# Side-chain changes in a minibinder against SirA

A helical protein surface that mixes hydrocarbon with charge poses a double problem: a binder must cover the nonpolar side chains while leaving each polar group with water or a new partner. The site considered here, on the sporulation inhibitor of replication protein SirA from Bacillaceae, is such a surface, with leucines and aromatic rings lying among glutamines and charged residues. All structures and binding effects described here are computed, and none is an experimental measurement.

Target sequence: MNRYVLYLMEKEVAVQYYQSEDKLYRLFQDYERAYKWAKPLLEKQIKYVTTPIPIEDWLLGMEGMFQDQGFRKAVKEDQSLMFKNTDESASLTVTPTYMILETDGDYQKEWIVFDIIKQLSDYIFAINYKKQTFGWLKPLKVYTVL

Starting minibinder, 67 residues: MTEEELLARMSPEARRIYLEARRVAREEPDDLQRALEALEIVQASPDPAVQAYAFPIYVFVRDEAER

Predicted complex (target, then binder):
């Protein structure tokens, strides 16, 4: 099983730290590893550097693009939304504060979901804590050296 | 970002709080603990303009131990 946590980053933070992905990751990693007493401090910082997921604004776009790729909207609780493919080997859960992508480890399913989500915003930061991999789904519009 | 660039962008109150956080953090040998102590000081301010610098301060204090 492969699991990604995805955050919608605050625009100014994303621009300022575009080339400092490791510094963004370190905040989230420190939070994941923190003892209970430290989590409130780090959680407050995570809330500050991220933006709430605009689920209602994104809903029609997500439904259309996911349906085109064989994903269907699944049962959702209160404020969350879920998309699953036919054999349930990949799922995306969308909450007000983050998204969770879970797959059976097939990279093609990850690519499909990332390609959809990156259409919604330039500021999506993805983290796989187990593999310690992280990065932007889409390059920011900043000067890029080939 | 250099410390000089960070200080130049700060309000006088944010700068004062940052320098206090730095002073306290020098006593702590663990770099994560230093950054957490700095966050606690900055986050205690009710001023949103000060809290806007909390993440840059966290990053800078976290990195300084590696230099």
């Amino acid at each position: 099983m492969n699991r990604y946590v995805l955050y919608l980053m605050e625009k100014e933070v994303a621009v300022q730290y575009y080339q400092s992905e490791d510094k963004l990751y370190r905040l989230f990693q420190d939070y994941e590893r923190a003892y209970k007493w430290a989590k409130p401090l780090l959680e407050k910082q995570i809330k500050y550097v991220t933006t709430p997921i605009p689920i209602e604004d994104w809903l029609l776009g997500m439904e259309g693009m996911f349906q085109d790729q064989g994903f269907r909207k699944a049962v959702k609780e209160d404020q969350s939304l879920m998309f699953k493919n036919t054999d349930e080997s990949a799922s995306l859960t969308v909450t007000p504060t983050y998204m969770i992508l879970e797959t059976d480890g097939d990279y093609q399913k990850e690519w499909i979901v990332f390609d959809i989500i990156k259409q919604l915003s330039d500021y999506i930061f993805a983290i796989n804590y187990k593999k310690q991999t992280f990065g932007w789904l889409k390059p920011l519009k900043v000067y890029t050296v080939l | 970002m250099t410390e000089e660039e960070l200080l130049a962008r700060m309000s006088p109150e944010a700068r004062r709080i940052y320098l206090e956080a730095r002073r306290v953090a020098r006593e702590e040998p663990d770099d994560l603990q230093r950054a957490l102590e700095a966050l606690e000081i900055v986050q205690a301010s009710p001023d949103p303009a000060v809290q806007a610098y909390a993440f840059p301060i966290y990053v800078f204090v976290r990195d300084e131990a590696e230099r």

Each design makes one change to the parent, the best design up to that point, and is compared with it. Changes always refer to the binder.

## L32I

L32, on binder helix 3, rests against target D30. Replacing it with isoleucine is predicted to be neutral, and the parent stands. I32 keeps that contact, suggesting that either branching pattern fits. Elsewhere, binder E66 gains a salt bridge to target R26, while several contacts lapse, including that of binder M1 with target Q16.

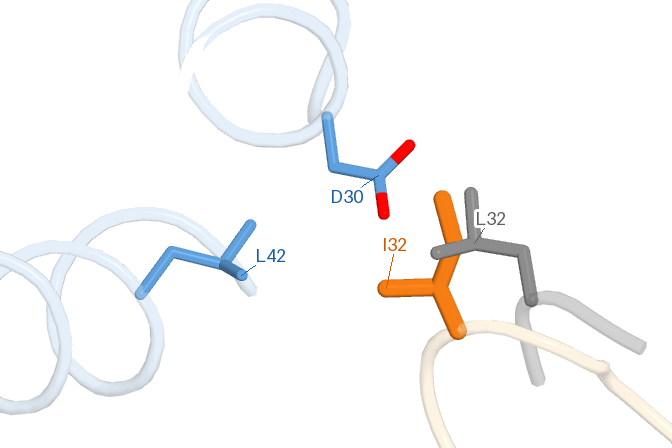
L32I beside target D30 and L42, with the old side chain in gray, the new one in orange and target residues in blue. In every panel, a dashed line is a polar contact in that particular model; only those that persist from model to model count as bonds in the text.

## M1N

The binder's first residue lies in a loop against target Q16. Asparagine here is predicted to weaken binding greatly and is not kept. The design cannot be placed on the target with confidence. The contacts do not explain this, since L32I loses the same contact with Q16 at no apparent cost.

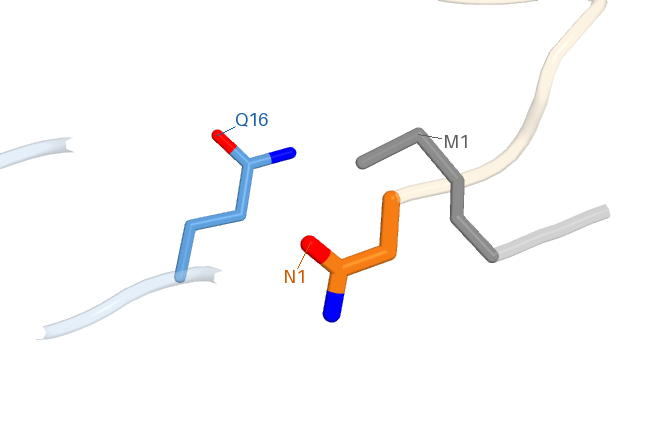
M1N near target Q16, with the variant laid onto the parent's pose.

## Q33R

Binder Q33, on helix 3, lies against the indole of target W37. With arginine, the design is expected to bind about as well as the parent, which remains. R33 makes no persistent target contact, so the original contact is probably dispensable.

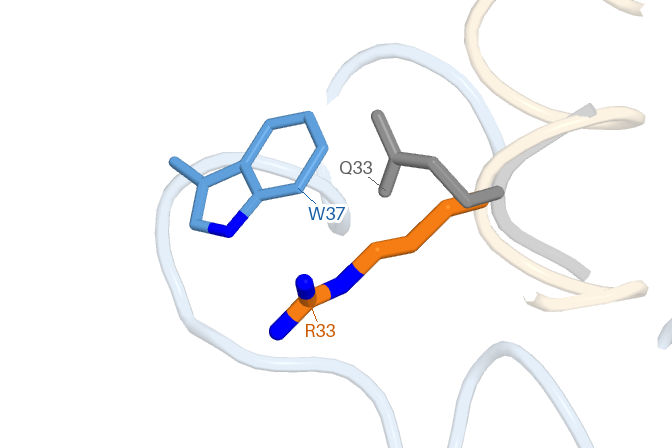
Q33R beside target W37.

## F55A

F55, on binder helix 4, sets its ring among target Y17, L24, L27 and V49, and its backbone hydrogen-bonds to target Q45. Truncation to alanine is computed to be highly unfavorable and is discarded. No reliable binding arrangement emerges. A methyl group presumably leaves empty most of the hydrophobic space that the ring fills.

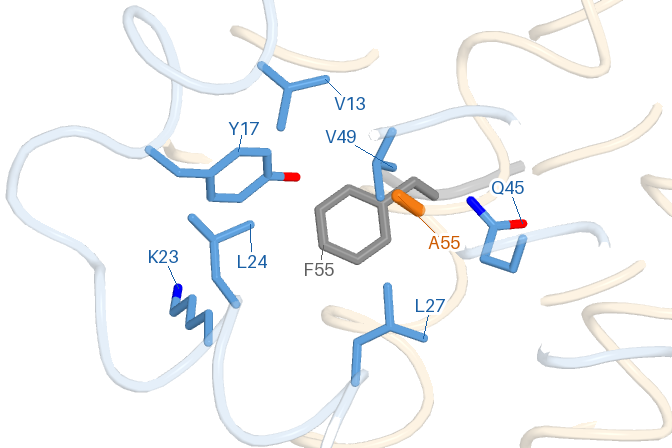
F55A among target V13, Y17, K23, L24, L27, Q45 and V49.

## F55W

Tryptophan replaces the same phenyl ring between target Y17, L24, L27 and V49. This change is predicted to impair binding, and phenylalanine stays. The complex is again too uncertain for contacts to be assigned. The penalty is smaller than for alanine, which suggests that indole supplies useful nonpolar bulk in a less suitable shape.

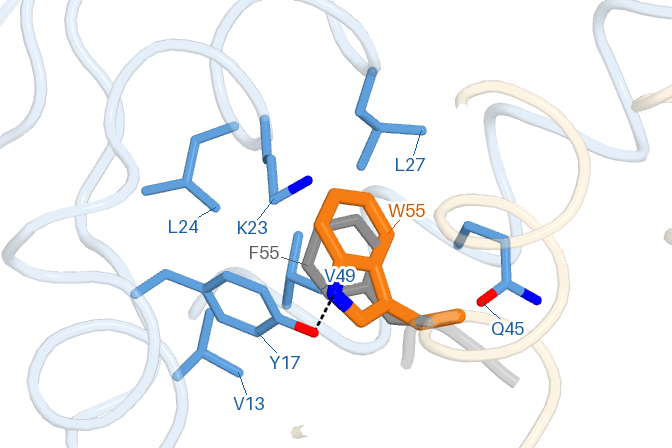
F55W with target Y17, L24, L27, V49 and their neighbors.

## E40T

Binder E40, on helix 3, leans on target L41. Threonine is computed to make little difference and is not adopted. T40 only grazes L41, and binder Y58 loses contact with target L42. Neither the length nor the charge of glutamate appears essential here.

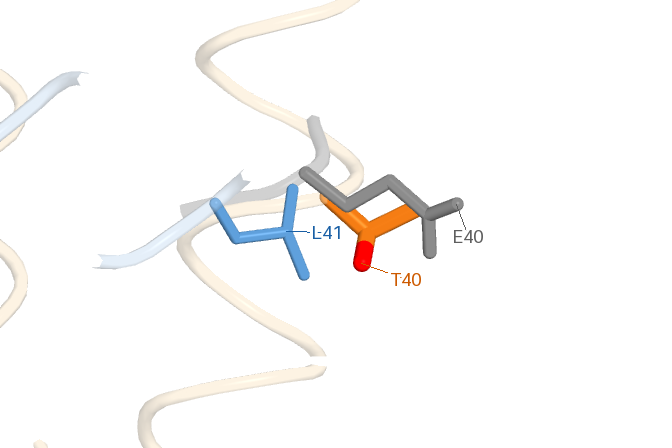
E40T beside target L41.

## Q51F

Q51, on binder helix 4, makes only glancing contact with target K44 and Y48. Phenylalanine is predicted to be neutral, leaving the parent in place. The new ring lies against both residues, while binder F55 trades its backbone hydrogen bond to target Q45 for a packing contact. The gains and the loss may offset each other.

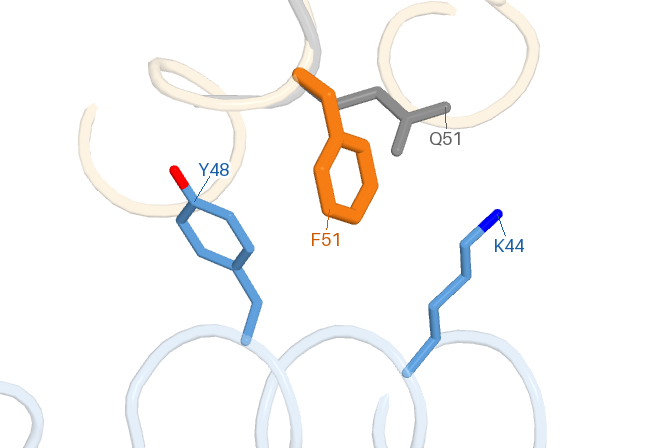
Q51F with target K44 and Y48.

## A52D

The neighboring binder residue, A52, just brushes target Y48. An aspartate is expected to give neither a stronger nor a weaker binder and is not retained. D52 forms a hydrogen bond with Y48, but it involves the backbone and may owe little to the carboxylate.

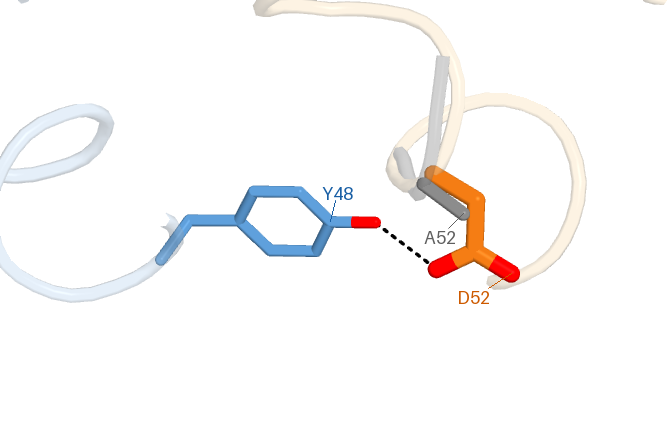
A52D beside target Y48.

## R62E

Binder R62, on helix 4, forms a salt bridge with target D30 while lying against the like-charged target R26. Reversing its charge is computed to be unfavorable, so arginine stays. The design has no dependable placement on SirA. Glutamate could attract R26, but it would also repel D30, and the pairing with D30 seems to matter more.

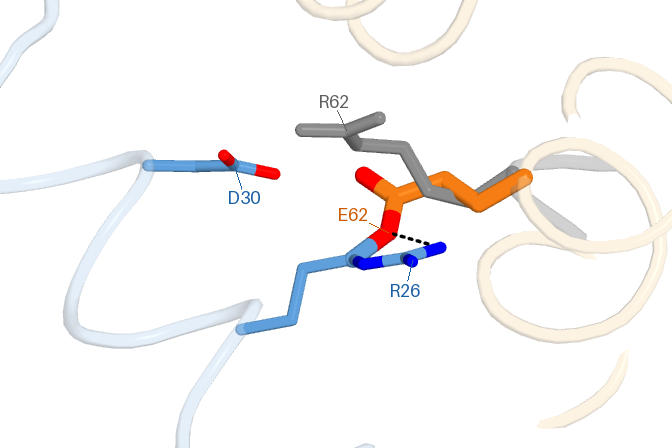
R62E with target R26 and D30.

## V61M

V61, on binder helix 4, has no sustained contact with the target. Methionine is predicted to strengthen binding greatly, and this design becomes the parent. M61 makes no lasting target contact either, although binder F55 now reaches target Y48 and binder M1 leaves target Q16. Direct contacts do not account for the gain. Methionine favors helices more than β-branched valine does, and it may stabilize helix 4 or adjust how it sits.

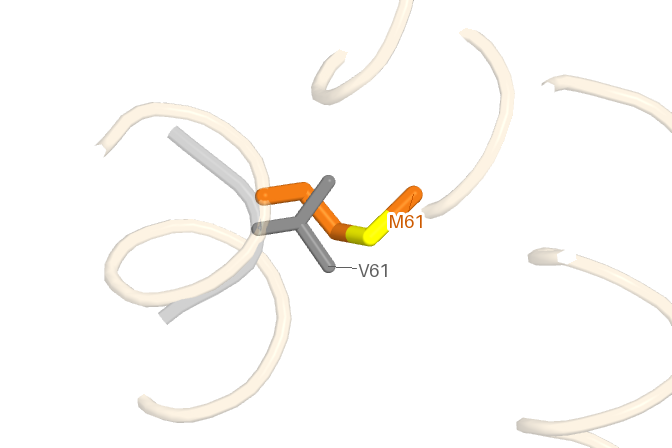
V61M, with no target residue close enough to be drawn.

## Y58W

Binder Y58, on helix 4, contacts target L27 and L42 and hydrogen-bonds to target D30. The tryptophan design is expected to be a much weaker binder and is set aside. W58 lies against target R26, L27 and D30, without the hydrogen bond or the L42 contact, and binder F55 loses target Y48. Tyrosine probably suits this boundary because its ring covers the leucines while its hydroxyl reaches the carboxylate.

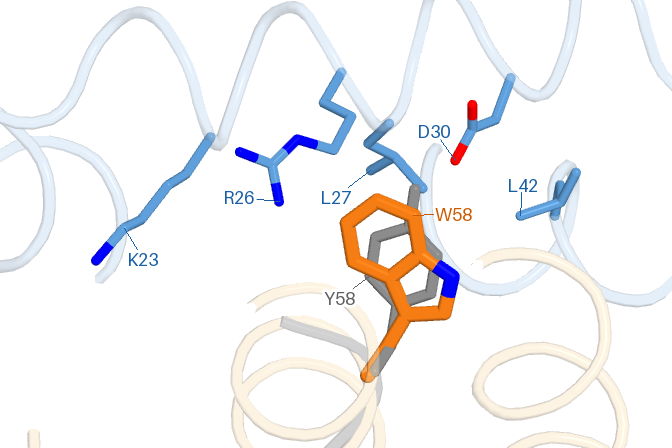
Y58W among target K23, R26, L27, D30 and L42.

## P56D

P56, within binder helix 4, scarcely reaches target Y17. Aspartate is predicted to improve binding and joins V61M in the parent. D56 hydrogen-bonds to target Q16 and Y17, whose amide and hydroxyl are suitable donors for a carboxylate. These bonds are the likely source of the gain, though removing proline may also ease the helix geometry.

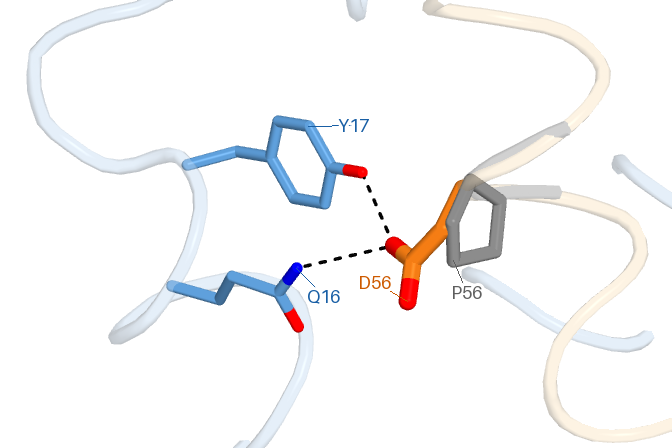
P56D with target Q16 and Y17.

## E40K

Lysine reverses the charge of binder E40, which rests on target L41. The predicted effect is neutral, and the parent keeps glutamate. K40 contacts both L41 and target W37. Since acidic, basic and small uncharged residues fare alike, this position seems to have little electrostatic preference.

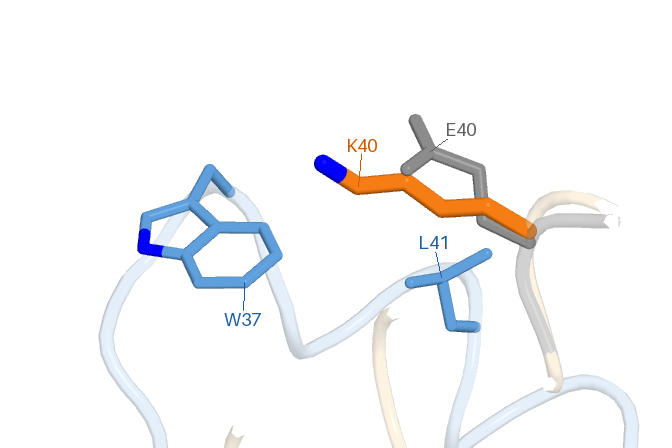
E40K beside target W37 and L41.

## D56Y

Tyrosine takes the place of binder D56, the hydrogen-bond partner of target Q16 and Y17. The change is predicted to be deleterious, and aspartate remains. Y56 lies against Y17 but makes neither bond, and a new salt bridge from binder E66 to target K23 does not make up the difference. This patch appears to reward a compact acceptor more than added aromatic surface.

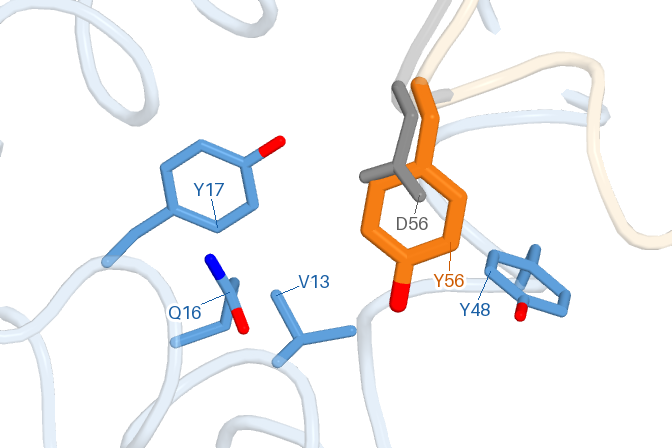
D56Y among target V13, Q16, Y17 and Y48.

## Y53H

Binder Y53, on helix 4, makes no consistent contact with SirA. Histidine is computed to be favorable and is carried forward with V61M and P56D. H53 likewise has no regular target partner, so the contacts leave the gain unexplained. An effect on the binder's own fold is possible.

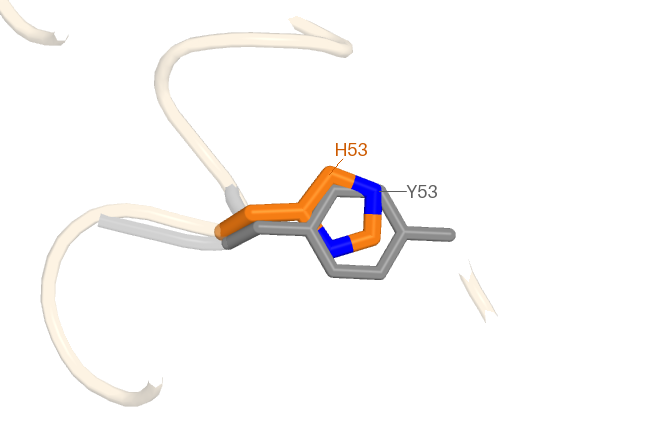
Y53H, with no target residue near enough to be shown.

## A54I

A54, on binder helix 4, lightly touches target Q45. Isoleucine is predicted to leave binding about the same and is not taken up. I54 contacts target K44 and Y48 and has a backbone hydrogen bond with Q45. Binder Q43 gains hydrogen bonds to K44 and Q45, and binder F55 reaches target V13. However, F55 loses its bond to Q45, and binder L32 and L36 part from target D30 and A38, respectively. The larger residue seems to redistribute contact with no net benefit.

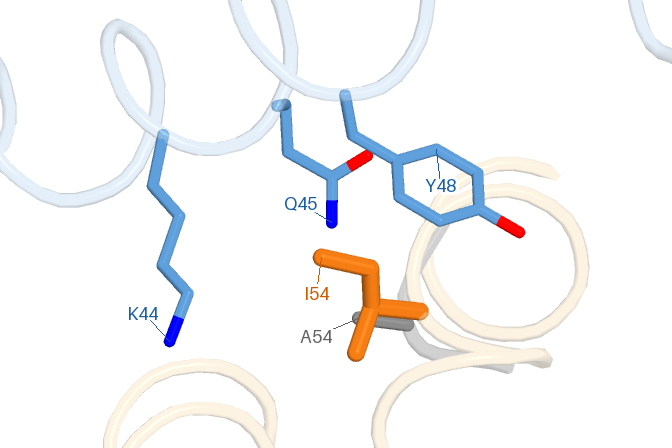
A54I with target K44, Q45 and Y48.

## F55W in the later parent

Binder F55 now contacts target Y17, L24, L27, Q45, Y48 and V49 and retains its backbone bond to Q45. Tryptophan is again predicted to weaken binding and is rejected. W55 preserves most of these contacts and adds a hydrogen bond to Y17. Around it, binder A52 and D56 lose hydrogen bonds to target Y48 and Q16, respectively, and binder V59 leaves target K23. The larger ring probably fits only by displacing its neighbors along the helix.

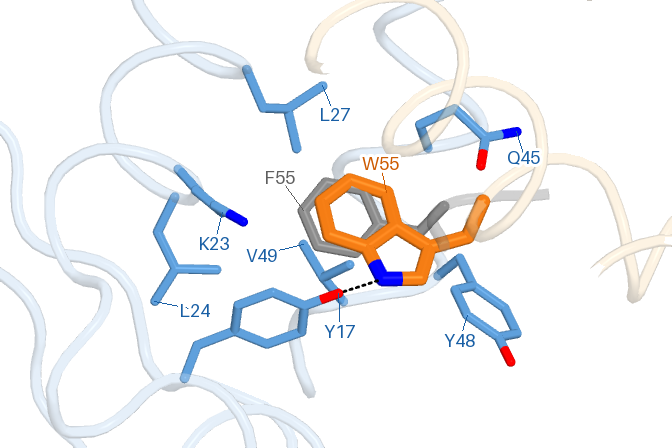
F55W among target Y17, K23, L24, L27, Q45, Y48 and V49.

## F55N

Asparagine puts an amide where binder F55 meets target Y17, L24, L27, Q45, Y48 and V49. The change is computed to be strongly unfavorable, and the parent stands. N55 hydrogen-bonds to Y17 but packs only against V49. Binder Q43 gains a bond to Q45 but stops packing against target L41, and binder Q51 loses its bond to target K44. As with alanine, the likely cost is unfilled hydrophobic space.

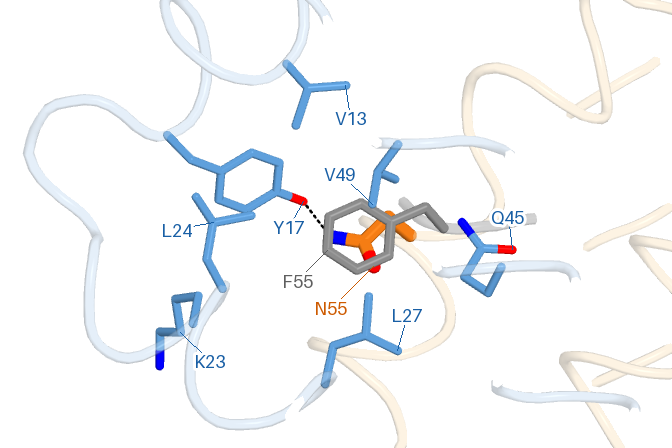
F55N with target Y17, L24, L27, V49 and surrounding residues.

## V61M, P56D and Y53H together

The best design overall carries V61M, P56D and Y53H. It is expected to be a much stronger binder than the starting design, and its interface is predicted with confidence.

Final sequence: MTEEELLARMSPEARRIYLEARRVAREEPDDLQRALEALEIVQASPDPAVQAHAFDIYVFMRDEAER

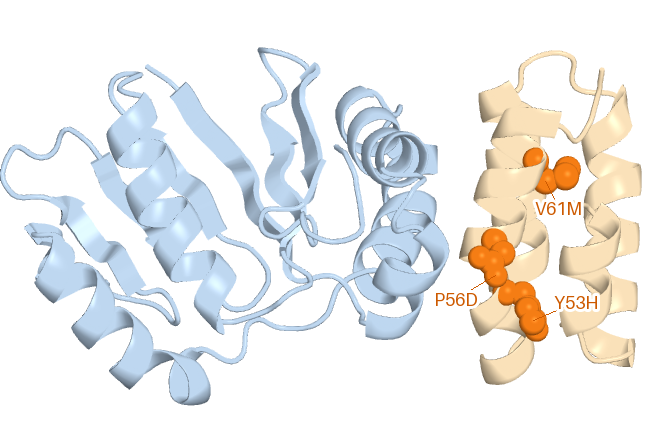
The final complex, with SirA in pale blue, the binder in pale orange and the side chains changed by Y53H, P56D and V61M as orange spheres.

The predictions favor an interface carried mainly by binder helix 4. At position 55 they favor phenylalanine, which fills the space among target Y17, L24, L27, Y48 and V49. At 58 they favor tyrosine, which covers target L27 and L42 while bonding to target D30. Around these rings, they favor arginine at 62 to pair with D30, and aspartate at 56 to accept hydrogen bonds from target Q16 and Y17. Methionine at 61 and histidine at 53 are also preferred, apparently for indirect reasons.

Binder L36, L39 and Q43 cover the target stretch from W37 to Q45, binder V59 rests on target Y17 and K23, and binder D63 pairs with target K23 and R26, but no change tests their preferences. Binder positions 32, 33, 40, 51, 52 and 54 tolerate the changes tried, and added contacts there bring no clear predicted gain.

The predictions argue against smaller, polar or bulkier replacements at 55, tryptophan at 58, tyrosine in place of aspartate at 56, and a negative charge at 62. They also disfavor asparagine at position 1, for no evident reason. Overall, they favor aromatic rings sized to SirA's hydrophobic patch, bordered by polar groups matched to the target's charges and hydrogen-bond donors.